The antibody in this design run covers a mixed surface on a bacterial transcriptional regulator of the Lrp/AsnC family. The patch spans one face of a helix, a neighbouring strand and the loops around them, with greasy side chains lying among polar and charged ones.

The target sequence is: MVTAIVLIKSERDQISSLAKGLIEVKGVAEVYSVAGRYDLVVVVKVQQMDELAQCISDDMRKQRGIVETETLIAFRAFSDQELAIGYDLGLD

The starting antibody Fv is: VH: EVQLLESGGGLVQPGGSLRLSCAASGFTFSFYDMNWVRQAPGKGLEWVSSIRASGRETYYADSVKGRFTISRDNSKNTLYLQMNSLRAEDTAVYYCAGSLVPGVMDVWGQGTTVTVSS VL: DIQMTQSPSSLSASVGDRVTITCRSSQRIGEGLNWYQQKPGKAPKLLIFVADELMSGVPSRFRGSGSETDFTLTISGLQPEDSATYYCQQFYSDHLTFGGGTKVEIK

In silico complex, binder last:
């Protein structure tokens, strides 16, 4: 399982339509509209790097309104369940 | 087909200059960070420089900082390396490499050879 | 800069052997480590990224493991086509660095 966070800067009038298009792309788990330097945050979950490139480079680029992207790879996810189990057992 | 094609290598005297180019095709160039990696004859890989997909941030190895300038033109799908004040130790094969995830070089060119010799 | 120390610098092994290459960083880097394979006269190829994720098309005999400072590339059942030089590379820092390489030869 490979998890990536894609930070997207969008054309101003296309944020909502872009977000709706992005959630339909295979591999996209979540799309957030955010404030700050970027307009959308996309969570991508795939099994292999080739699927990540297909999702981000090939499929997401078909959406209108993407100005810039920055892709962050996740090393580890932290959740209530993971935090409780990891700290108690000393597993990380 | 995903491709990176380097050009601009050659023979140059110490103190001279060269400009390397790397033409990209088959992927969305503007979504990729780009990197230059070099390999001196018989030696290992050495990272030279990186540039963010947006072109706004650049990074250099200490050995080349102040002498080399990385740049990109996303409208032409092209990466550049301007090399000034060349030294014998800059002699190497120079590879262009693309990174969808910054620092993870998943696409490579075949390299172009730079020889700095008096 | 983060120094990456690779061991051994070279090794010779028979087809079918289990081969282990180690990579040690001078500071903690999480899982921010890649492995590349380079055959003579060819460009490097990304083999494993984020310590343990195989690239598509890489045989399952390759396995990456480790975190923070100590990383291992293992080839279980060495094949003739695995004769190459292997490099680790950290991407935790904006200043990327490679290990010195490990040349793997078939006896």
């Amino acid at each position: 399982m490979v998890t990536a966070i894609v930070l997207i800067k969008s054309e101003r009038d296309q944020i909502s339509s872009l977000a709706k298009g992005l959630i339909e792309v295979k591999g996209v788990a979540e799309v957030y509209s955010v404030a700050g330097r970027y307009d959308l945050v996309v969570v991508v979950k795939v099994q292999q790097m080739d699927e990540l490139a297909q999702c981000i480079s090939d499929d997401m680029r078909k959406q209108r309104g993407i100005v810039e992207t920055e892709t962050l790879i996740a090393f580890r996810a932290f959740s209530d369940q993971e935090l409780a189990i990891g700290y108690d057992l000393g597993l990380d | 087909e995903v491709q990176l094609l380097e050009s601009g290598g050659g023979l140059v005297q110490p103190g001279g200059s060269l400009r390397l180019s790397c033409a990209a095709s088959g992927f969305t160039f503007s979504f990729y960070d780009m990197n230059w990696v070099r390999q001196a004859p018989g030696k290992g890989l050495e990272w030279v420089s990186s540039i963010r997909a947006s072109g706004r941030e650049t990074y250099y190895a200490d050995s080349v900082k102040g002498r080399f300038t990385i740049s990109r033109d996303n409208s032409k799908n092209t990466l550049y390396l301007q090399m000034n004040s060349l030294r014998a130790e800059d002699t190497a094969v120079y590879y262009c490499a693309g990174s969808l995830v910054p620092g993870v070089m998943d696409v490579w060119g075949q390299g172009t050879t730079v020889t700095v010799s008096s | 800069d983060i120094q990456m120390t690779q061991s051994p610098s070279s090794l010779s092994a028979s087809v079918g052997d289990r081969v282990t290459i180690t990579c040690r960083s001078s500071q903690r880097i999480g899982e921010g480590l890649n492995w590349y394979q380079q055959k003579p006269g060819k460009a490097p190829k990304l083999l494993i990224f984020v310590a343990d994720e195989l690239m598509s098309g890489v045989p399952s005999r390759f396995r990456g493991s480790g975190s923070e400072t100590d990383f291992t590339l293992t080839i279980s059942g060495l094949q003739p086509e695995d004769s190459a030089t292997y490099y680790c590379q950290q991407f935790y820092s904006d200043h990327l660095t490679f290990g010195g390489g490990t040349k793997v030869e078939i006896k």

HC and LC denote the binder's heavy and light chains, numbered sequentially along each chain rather than by an antibody scheme. All structures and binding outcomes here are computed predictions, with no affinity measurements behind them.

At the outset, HC CDR-H1 lies against target Ile56, Ser57 and Arg61, while CDR-H3 reaches target Leu52, Ala53 and Ile73. The LC covers target Val2, Met49 and Phe75. Each candidate is built on the template, the best design so far, and compared with it.

## Candidate 1: across the HC loops

HC p.Thr28Trp/p.Tyr32Thr/p.Arg56Tyr/p.Asp106Phe scores far below the template. In the template, HC Thr28 hydrogen-bonds to target Ser57, and HC Tyr32 rests against the same residue. HC Arg56 forms a salt bridge with target Glu68, and HC Asp106 touches target Met49.

The candidate cannot be placed reliably on the target, so its new contacts are unknown. Losing a small hydroxyl, an aromatic ring and a charge pair while adding bulk elsewhere may be too much at once, but no single swap can be blamed. The starting design remains the template.

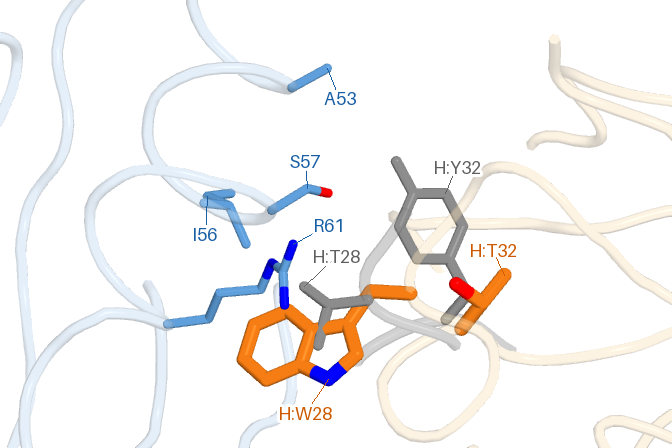
HC p.Thr28Trp/p.Tyr32Thr is shown near target Ala53, Ile56, Ser57 and Arg61, with old side chains in gray, new ones in orange and target residues in blue. Throughout, dashed lines are the polar contacts of just the one model drawn; the description keeps to bonds found in a majority of the models.

## Candidate 2: HC position 53

HC p.Ala53Ser, in CDR-H2, scores level with the template. The alanine only grazes target Thr69, whereas the serine hydroxyl hydrogen-bonds to that residue's backbone. A salt bridge also appears between HC Arg52 and target Glu70. Polar groups must shed water to pair up, which may cancel the benefit here. The swap is not kept.

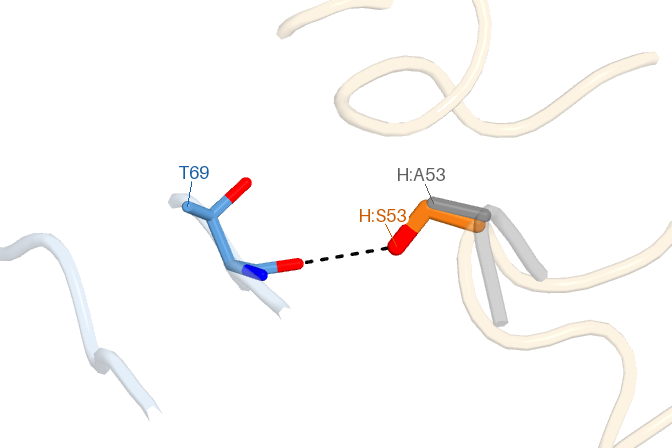
HC p.Ala53Ser is shown beside target Thr69.

## Candidate 3: HC position 102

HC p.Pro102Thr, in CDR-H3, is expected to enhance affinity. Proline makes only glancing contact with target Thr71, in the strand. Threonine pairs backbone to backbone with it and also hydrogen-bonds to that backbone through its side chain. Elsewhere, HC Glu57 gains a salt bridge with target Arg37.

Proline has no backbone NH to donate, while threonine has both an NH and a hydroxyl and sits comfortably in extended conformations. That probably suits it to an exposed strand edge. This candidate becomes the template.

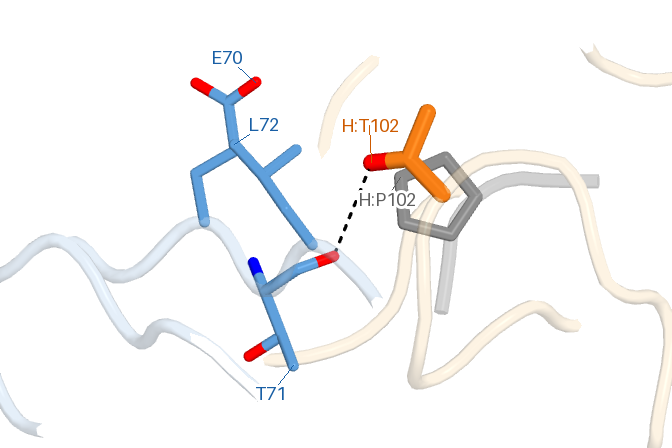
HC p.Pro102Thr is shown with target Glu70, Thr71 and Leu72.

## Candidate 4: the three HC CDRs

With HC p.Phe27Asp/p.Phe31Thr/p.Glu57Arg/p.Thr102Leu, the design scores below the template, and no dependable bound arrangement emerges. HC Phe27 has little contact to lose, but HC Phe31 normally nestles among target Ile56, Arg61, Ile66 and Thr69, a space threonine is unlikely to fill. Arginine at HC 57 would put a positive charge where glutamate pairs with target Arg37, and leucine at HC 102 lacks the hydroxyl that bonds to target Thr71. Any of these could contribute, and none is carried forward.

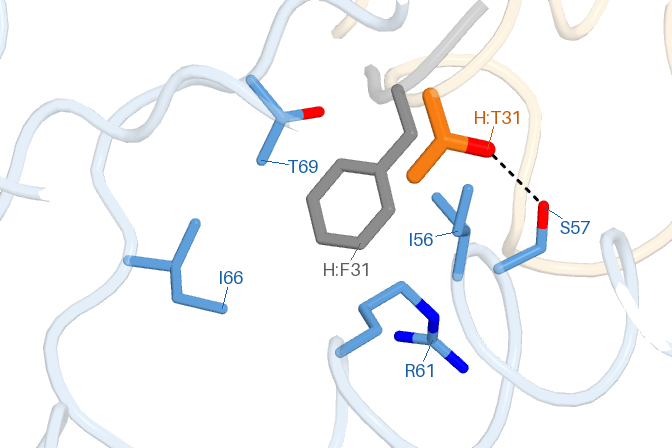
HC p.Phe31Thr is shown among target Ile56, Ser57, Arg61, Ile66 and Thr69.

## Candidate 5: HC position 30

Predicted affinity is essentially unchanged by HC p.Ser30Asp, in CDR-H1. Both serine and aspartate merely skim target Thr69, so the added charge finds no partner. A distant salt bridge appears between LC Glu31 and target Arg76 without shifting the outcome. The template keeps its serine.

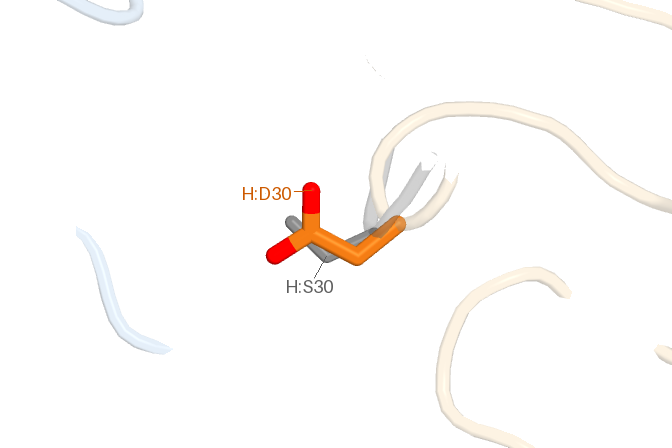
HC p.Ser30Asp is shown, with no target residue near enough to draw.

## Candidate 6: LC position 53

The charge reversal LC p.Glu53Lys, in CDR-L2, scores above the template. Glutamate lies against target Val2, while lysine only brushes target Met1 and Val2. On the other chain, HC Thr28 adds a hydrogen bond to target Ser57.

The local contacts do not explain the gain, since the lysine forms no salt bridge. A more favorable overall charge is possible, given the target's many acidic residues, but that is conjecture. LC Lys53 joins HC Thr102 in the template.

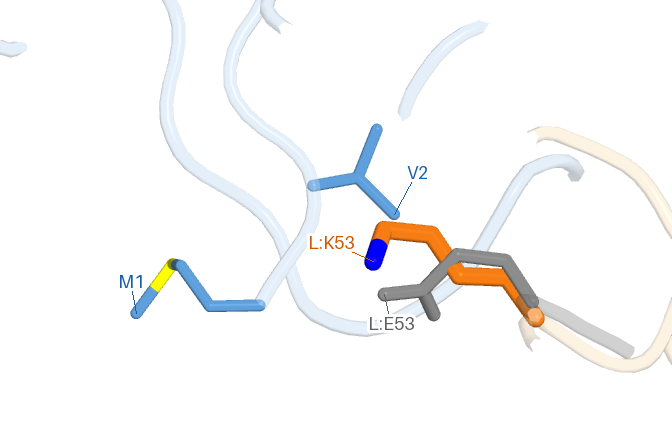
LC p.Glu53Lys is shown next to target Met1 and Val2.

## Candidate 7: HC position 101

HC p.Val101Tyr, in CDR-H3, is expected to reduce affinity sharply. Valine contacts just target Ile73. Tyrosine reaches between helix and strand to target Met49, Leu52, Thr71 and Ile73, and hydrogen-bonds to the backbone of target Ala53. The salt bridge from HC Arg52 to target Glu70 also appears.

However, HC Thr28 loses its hydrogen bonds to target Ser57. One reading is that, in these surroundings, the large ring fits only by shifting the antibody at a cost elsewhere. A residue can gain contacts while the whole design fares worse. The template is unchanged.

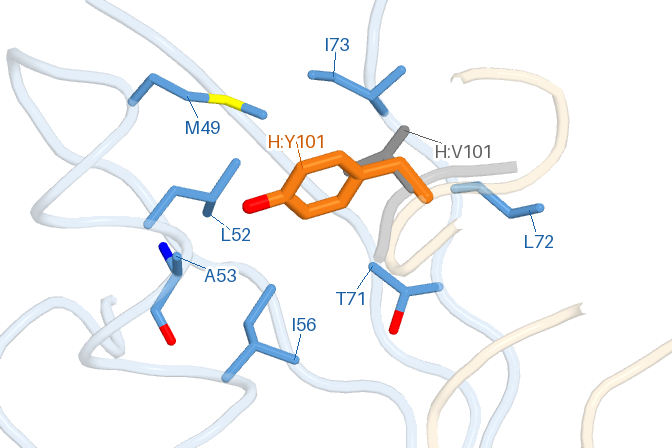
HC p.Val101Tyr is shown with target Met49, Leu52, Ala53, Ile56, Thr71 and Ile73.

## Candidate 8: swaps in both chains

HC p.Phe31Asn/p.Val104Leu with LC p.Phe49Thr/p.Ser56Arg scores below the template. HC Asn31 hydrogen-bonds to target Thr69 but gives up the ring's contacts with target Ile56, Arg61 and Ile66. HC Leu104, like the valine before it, stays marginal. In the framework, LC Thr49 retains target Met49 but lets go of target Val2 and Ile73. LC Arg56 still touches target Asp50, without serine's hydrogen bonds to it and to target Gln48.

HC Thr28 again loses its bonds to target Ser57, and HC Asp33 comes close to the like charge of target Glu70. The losses are too scattered to assign to one swap, and the set is dropped.

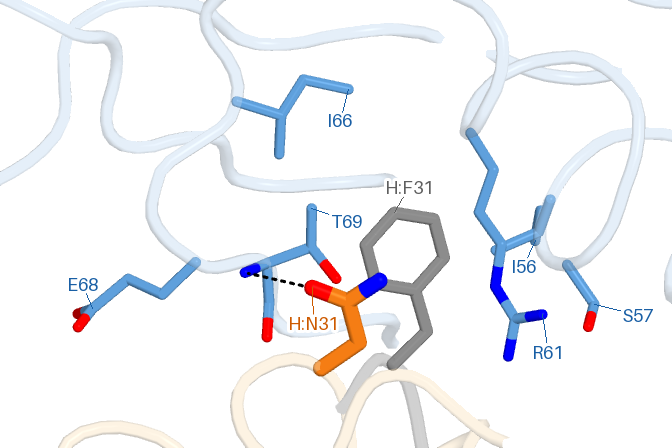
HC p.Phe31Asn is shown near target Ile56, Arg61, Ile66, Glu68 and Thr69.

## Candidate 9: HC position 52

HC p.Arg52Gly, in CDR-H2, is expected to reduce affinity. The arginine only just reaches target Glu70 in the template, and glycine makes no lasting contact. So faint a contact hardly accounts for the drop. Still, the arginine pairs with that glutamate in candidates 2 and 7, so its charge may matter, and glycine may also loosen the loop. HC Arg52 stays.

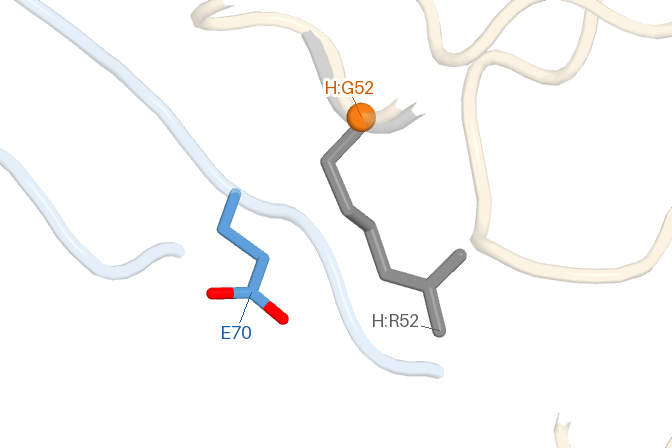
HC p.Arg52Gly is shown opposite target Glu70.

## Candidate 10: HC position 102 revisited

The reversion HC p.Thr102Pro scores below the template. The hydrogen bonds to the backbone of target Thr71 disappear, leaving a faint touch. Smaller changes follow elsewhere: HC Ser54 leaves target Glu68, and HC Arg56 approaches the like-charged target Lys9. This mirrors candidate 3 and supports the inference that bonding to the strand is valuable. Threonine is retained.

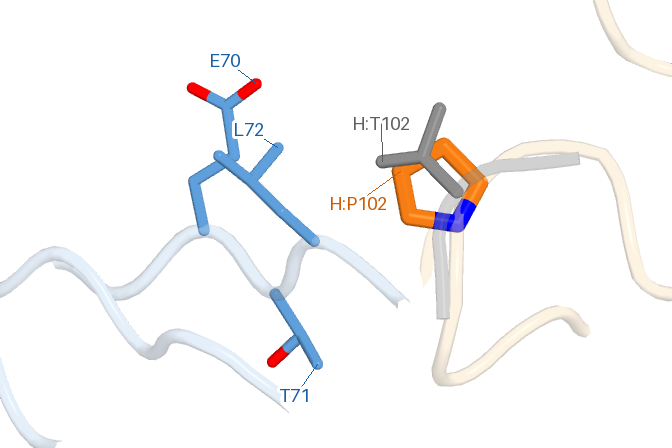
HC p.Thr102Pro is shown with target Glu70, Thr71 and Leu72.

## Candidate 11: LC position 55

A fall in affinity is expected from LC p.Met55Gln, in CDR-L2. Both side chains lie against target Met49, while neighbouring LC Ser56 trades a hydrogen bond to target Gln48 for one to the backbone of target Asp50. Glutamine is about as long as methionine, but its polar amide is probably a poorer match for a greasy partner. The template keeps LC Met55.

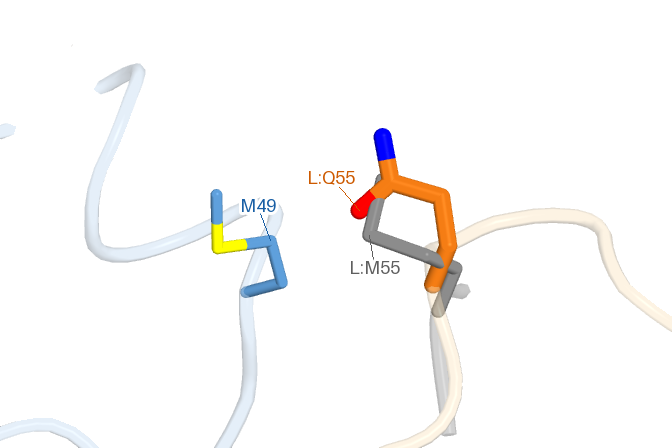
LC p.Met55Gln is shown against target Met49.

## Candidate 12: four positions across HC and LC

HC p.Ala53Ser/p.Val101Tyr with LC p.Gly30Leu/p.Phe49Ser scores far above the template. HC Ser53 bonds to the backbone of target Thr69, as in candidate 2. HC Tyr101 repeats its contacts from candidate 7, lying among target Met49, Leu52, Thr71 and Ile73 and bonding to the backbone of target Ala53. In CDR-L1, LC Leu30 meets target Phe75, where glycine offered nothing. LC Ser49 withdraws from target Val2, Met49 and Ile73.

HC Thr28 once more loses its bonds to target Ser57, but this time HC Ser30 engages the strand, hydrogen-bonding to the backbones of target Val67 and Thr69 and touching target Glu68.

Why does the tyrosine fare differently now? Both it and LC Phe49 contact target Met49 and Ile73, so shrinking the phenylalanine may relieve crowding. The new leucine may help too, and this candidate cannot separate the contributions. All four swaps enter the template.

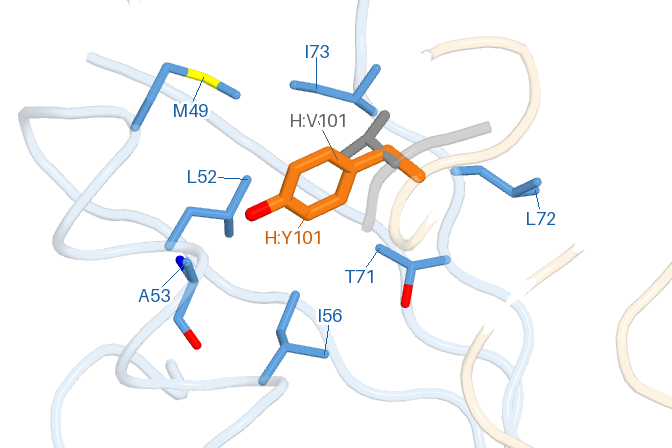
HC p.Val101Tyr, one of this candidate's swaps, is shown with target Met49, Leu52, Ala53, Ile56, Thr71 and Ile73.

## Candidate 13: HC position 56

HC p.Arg56His, in CDR-H2, scores on a par with the template. By now the arginine no longer pairs with target Glu68, and both it and histidine only graze target Arg37. HC Thr28 loses a hydrogen bond to target Arg61 with no apparent penalty. The position seems peripheral in this pose, and the swap is not adopted.

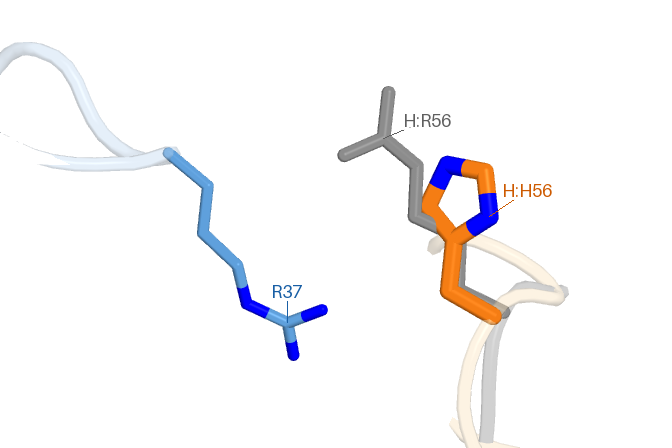
HC p.Arg56His is shown near target Arg37.

## Candidate 14: LC position 50

LC p.Val50Glu, in CDR-L2, is expected to reduce affinity greatly. Valine sits against target Ile73 and Phe75, and with glutamate the model finds no convincing way to dock the antibody. The likely cause is the cost of burying a carboxylate against hydrophobic side chains that cannot replace its water. Valine stays in the template.

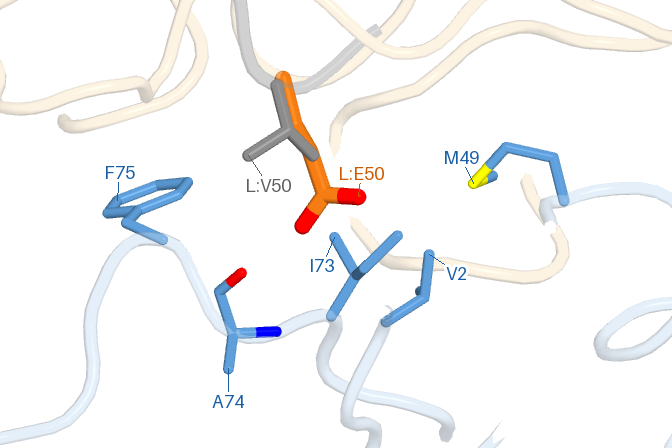
LC p.Val50Glu is laid onto the earlier design's pose, near target Val2, Met49, Ile73, Ala74 and Phe75.

## Candidate 15: HC position 101 revisited

Reverting with HC p.Tyr101Val gives a design that scores far below the template. Valine keeps only target Ile73, giving up target Met49, Leu52 and Thr71 and the bond to target Ala53. HC Ser30 also loses its hold on the strand, and new contacts from HC Leu100 and LC Ser67 do not compensate.

This isolates the tyrosine as important in the current template, although adding it alone in candidate 7 is strongly unfavorable. Its value evidently depends on one or more of the swaps that accompany it. HC Tyr101 is kept.

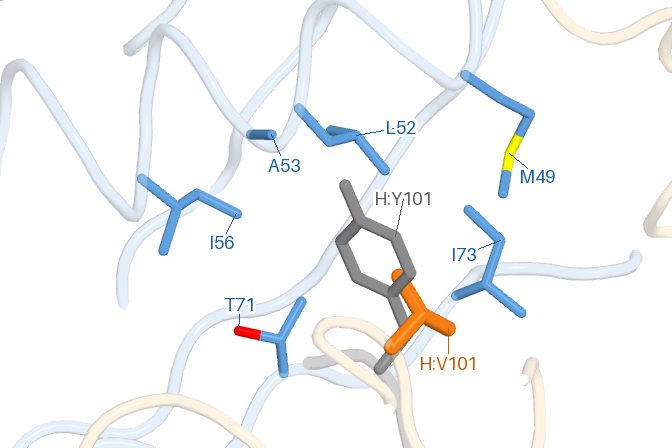
HC p.Tyr101Val is shown with target Met49, Leu52, Ala53, Ile56, Thr71 and Ile73.

## Candidate 16: LC position 91

LC p.Phe91Val, in CDR-L3, scores below the template. Phenylalanine spans target Ile73 and Phe75, while valine reaches only target Phe75. The side chain stays hydrophobic, so the loss probably reflects size and reach. The swap is discarded.

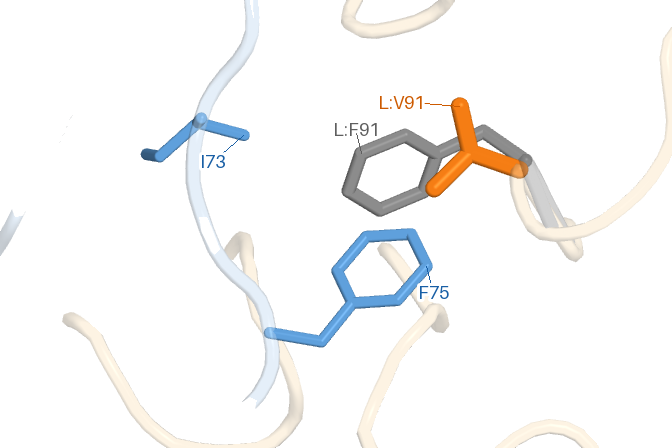
LC p.Phe91Val is shown beside target Ile73 and Phe75.

## The resulting design

Candidate 12 is the best overall, scoring far above the start with a confidently predicted interface. It carries HC p.Ala53Ser/p.Val101Tyr/p.Pro102Thr and LC p.Gly30Leu/p.Phe49Ser/p.Glu53Lys.

Its sequence is: VH: EVQLLESGGGLVQPGGSLRLSCAASGFTFSFYDMNWVRQAPGKGLEWVSSIRSSGRETYYADSVKGRFTISRDNSKNTLYLQMNSLRAEDTAVYYCAGSLYTGVMDVWGQGTTVTVSS VL: DIQMTQSPSSLSASVGDRVTITCRSSQRILEGLNWYQQKPGKAPKLLISVADKLMSGVPSRFRGSGSETDFTLTISGLQPEDSATYYCQQFYSDHLTFGGGTKVEIK

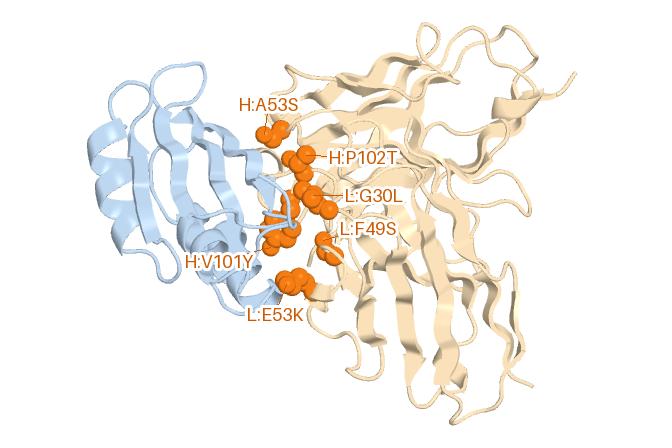
The whole final complex is shown with the target in pale blue, the binder in pale orange and side chains that differ from the start as orange spheres.

## What this target wants from a binder

The predictions favor hydrophobic cover over target Met49, Leu52, Ile73 and Phe75. That means valine at LC 50, methionine at LC 55 and a large ring at LC 91. Tyrosine at HC 101 fills the space between helix and strand, but is favored only alongside its companion swaps, perhaps because it needs a small residue at LC 49. HC Phe31 covers target Ile66 and its neighbours, though its replacements are tested only in combination.

Along the strand from target Val67 to Thr71, the predictions favor hydrogen bonds to the backbone, most clearly from threonine at HC 102. The serines at HC 30 and 53 also bond there, with less evidence of individual benefit. At the rim, they favor arginine at HC 52, facing target Glu70, and lysine at LC 53 for reasons that remain unclear.

The changes to avoid, by these predictions, are proline at HC 102, glycine at HC 52, a charged or polar group at LC 50 or 55, a shorter side chain at LC 91, and added bulk at HC 101 without adjustment around it.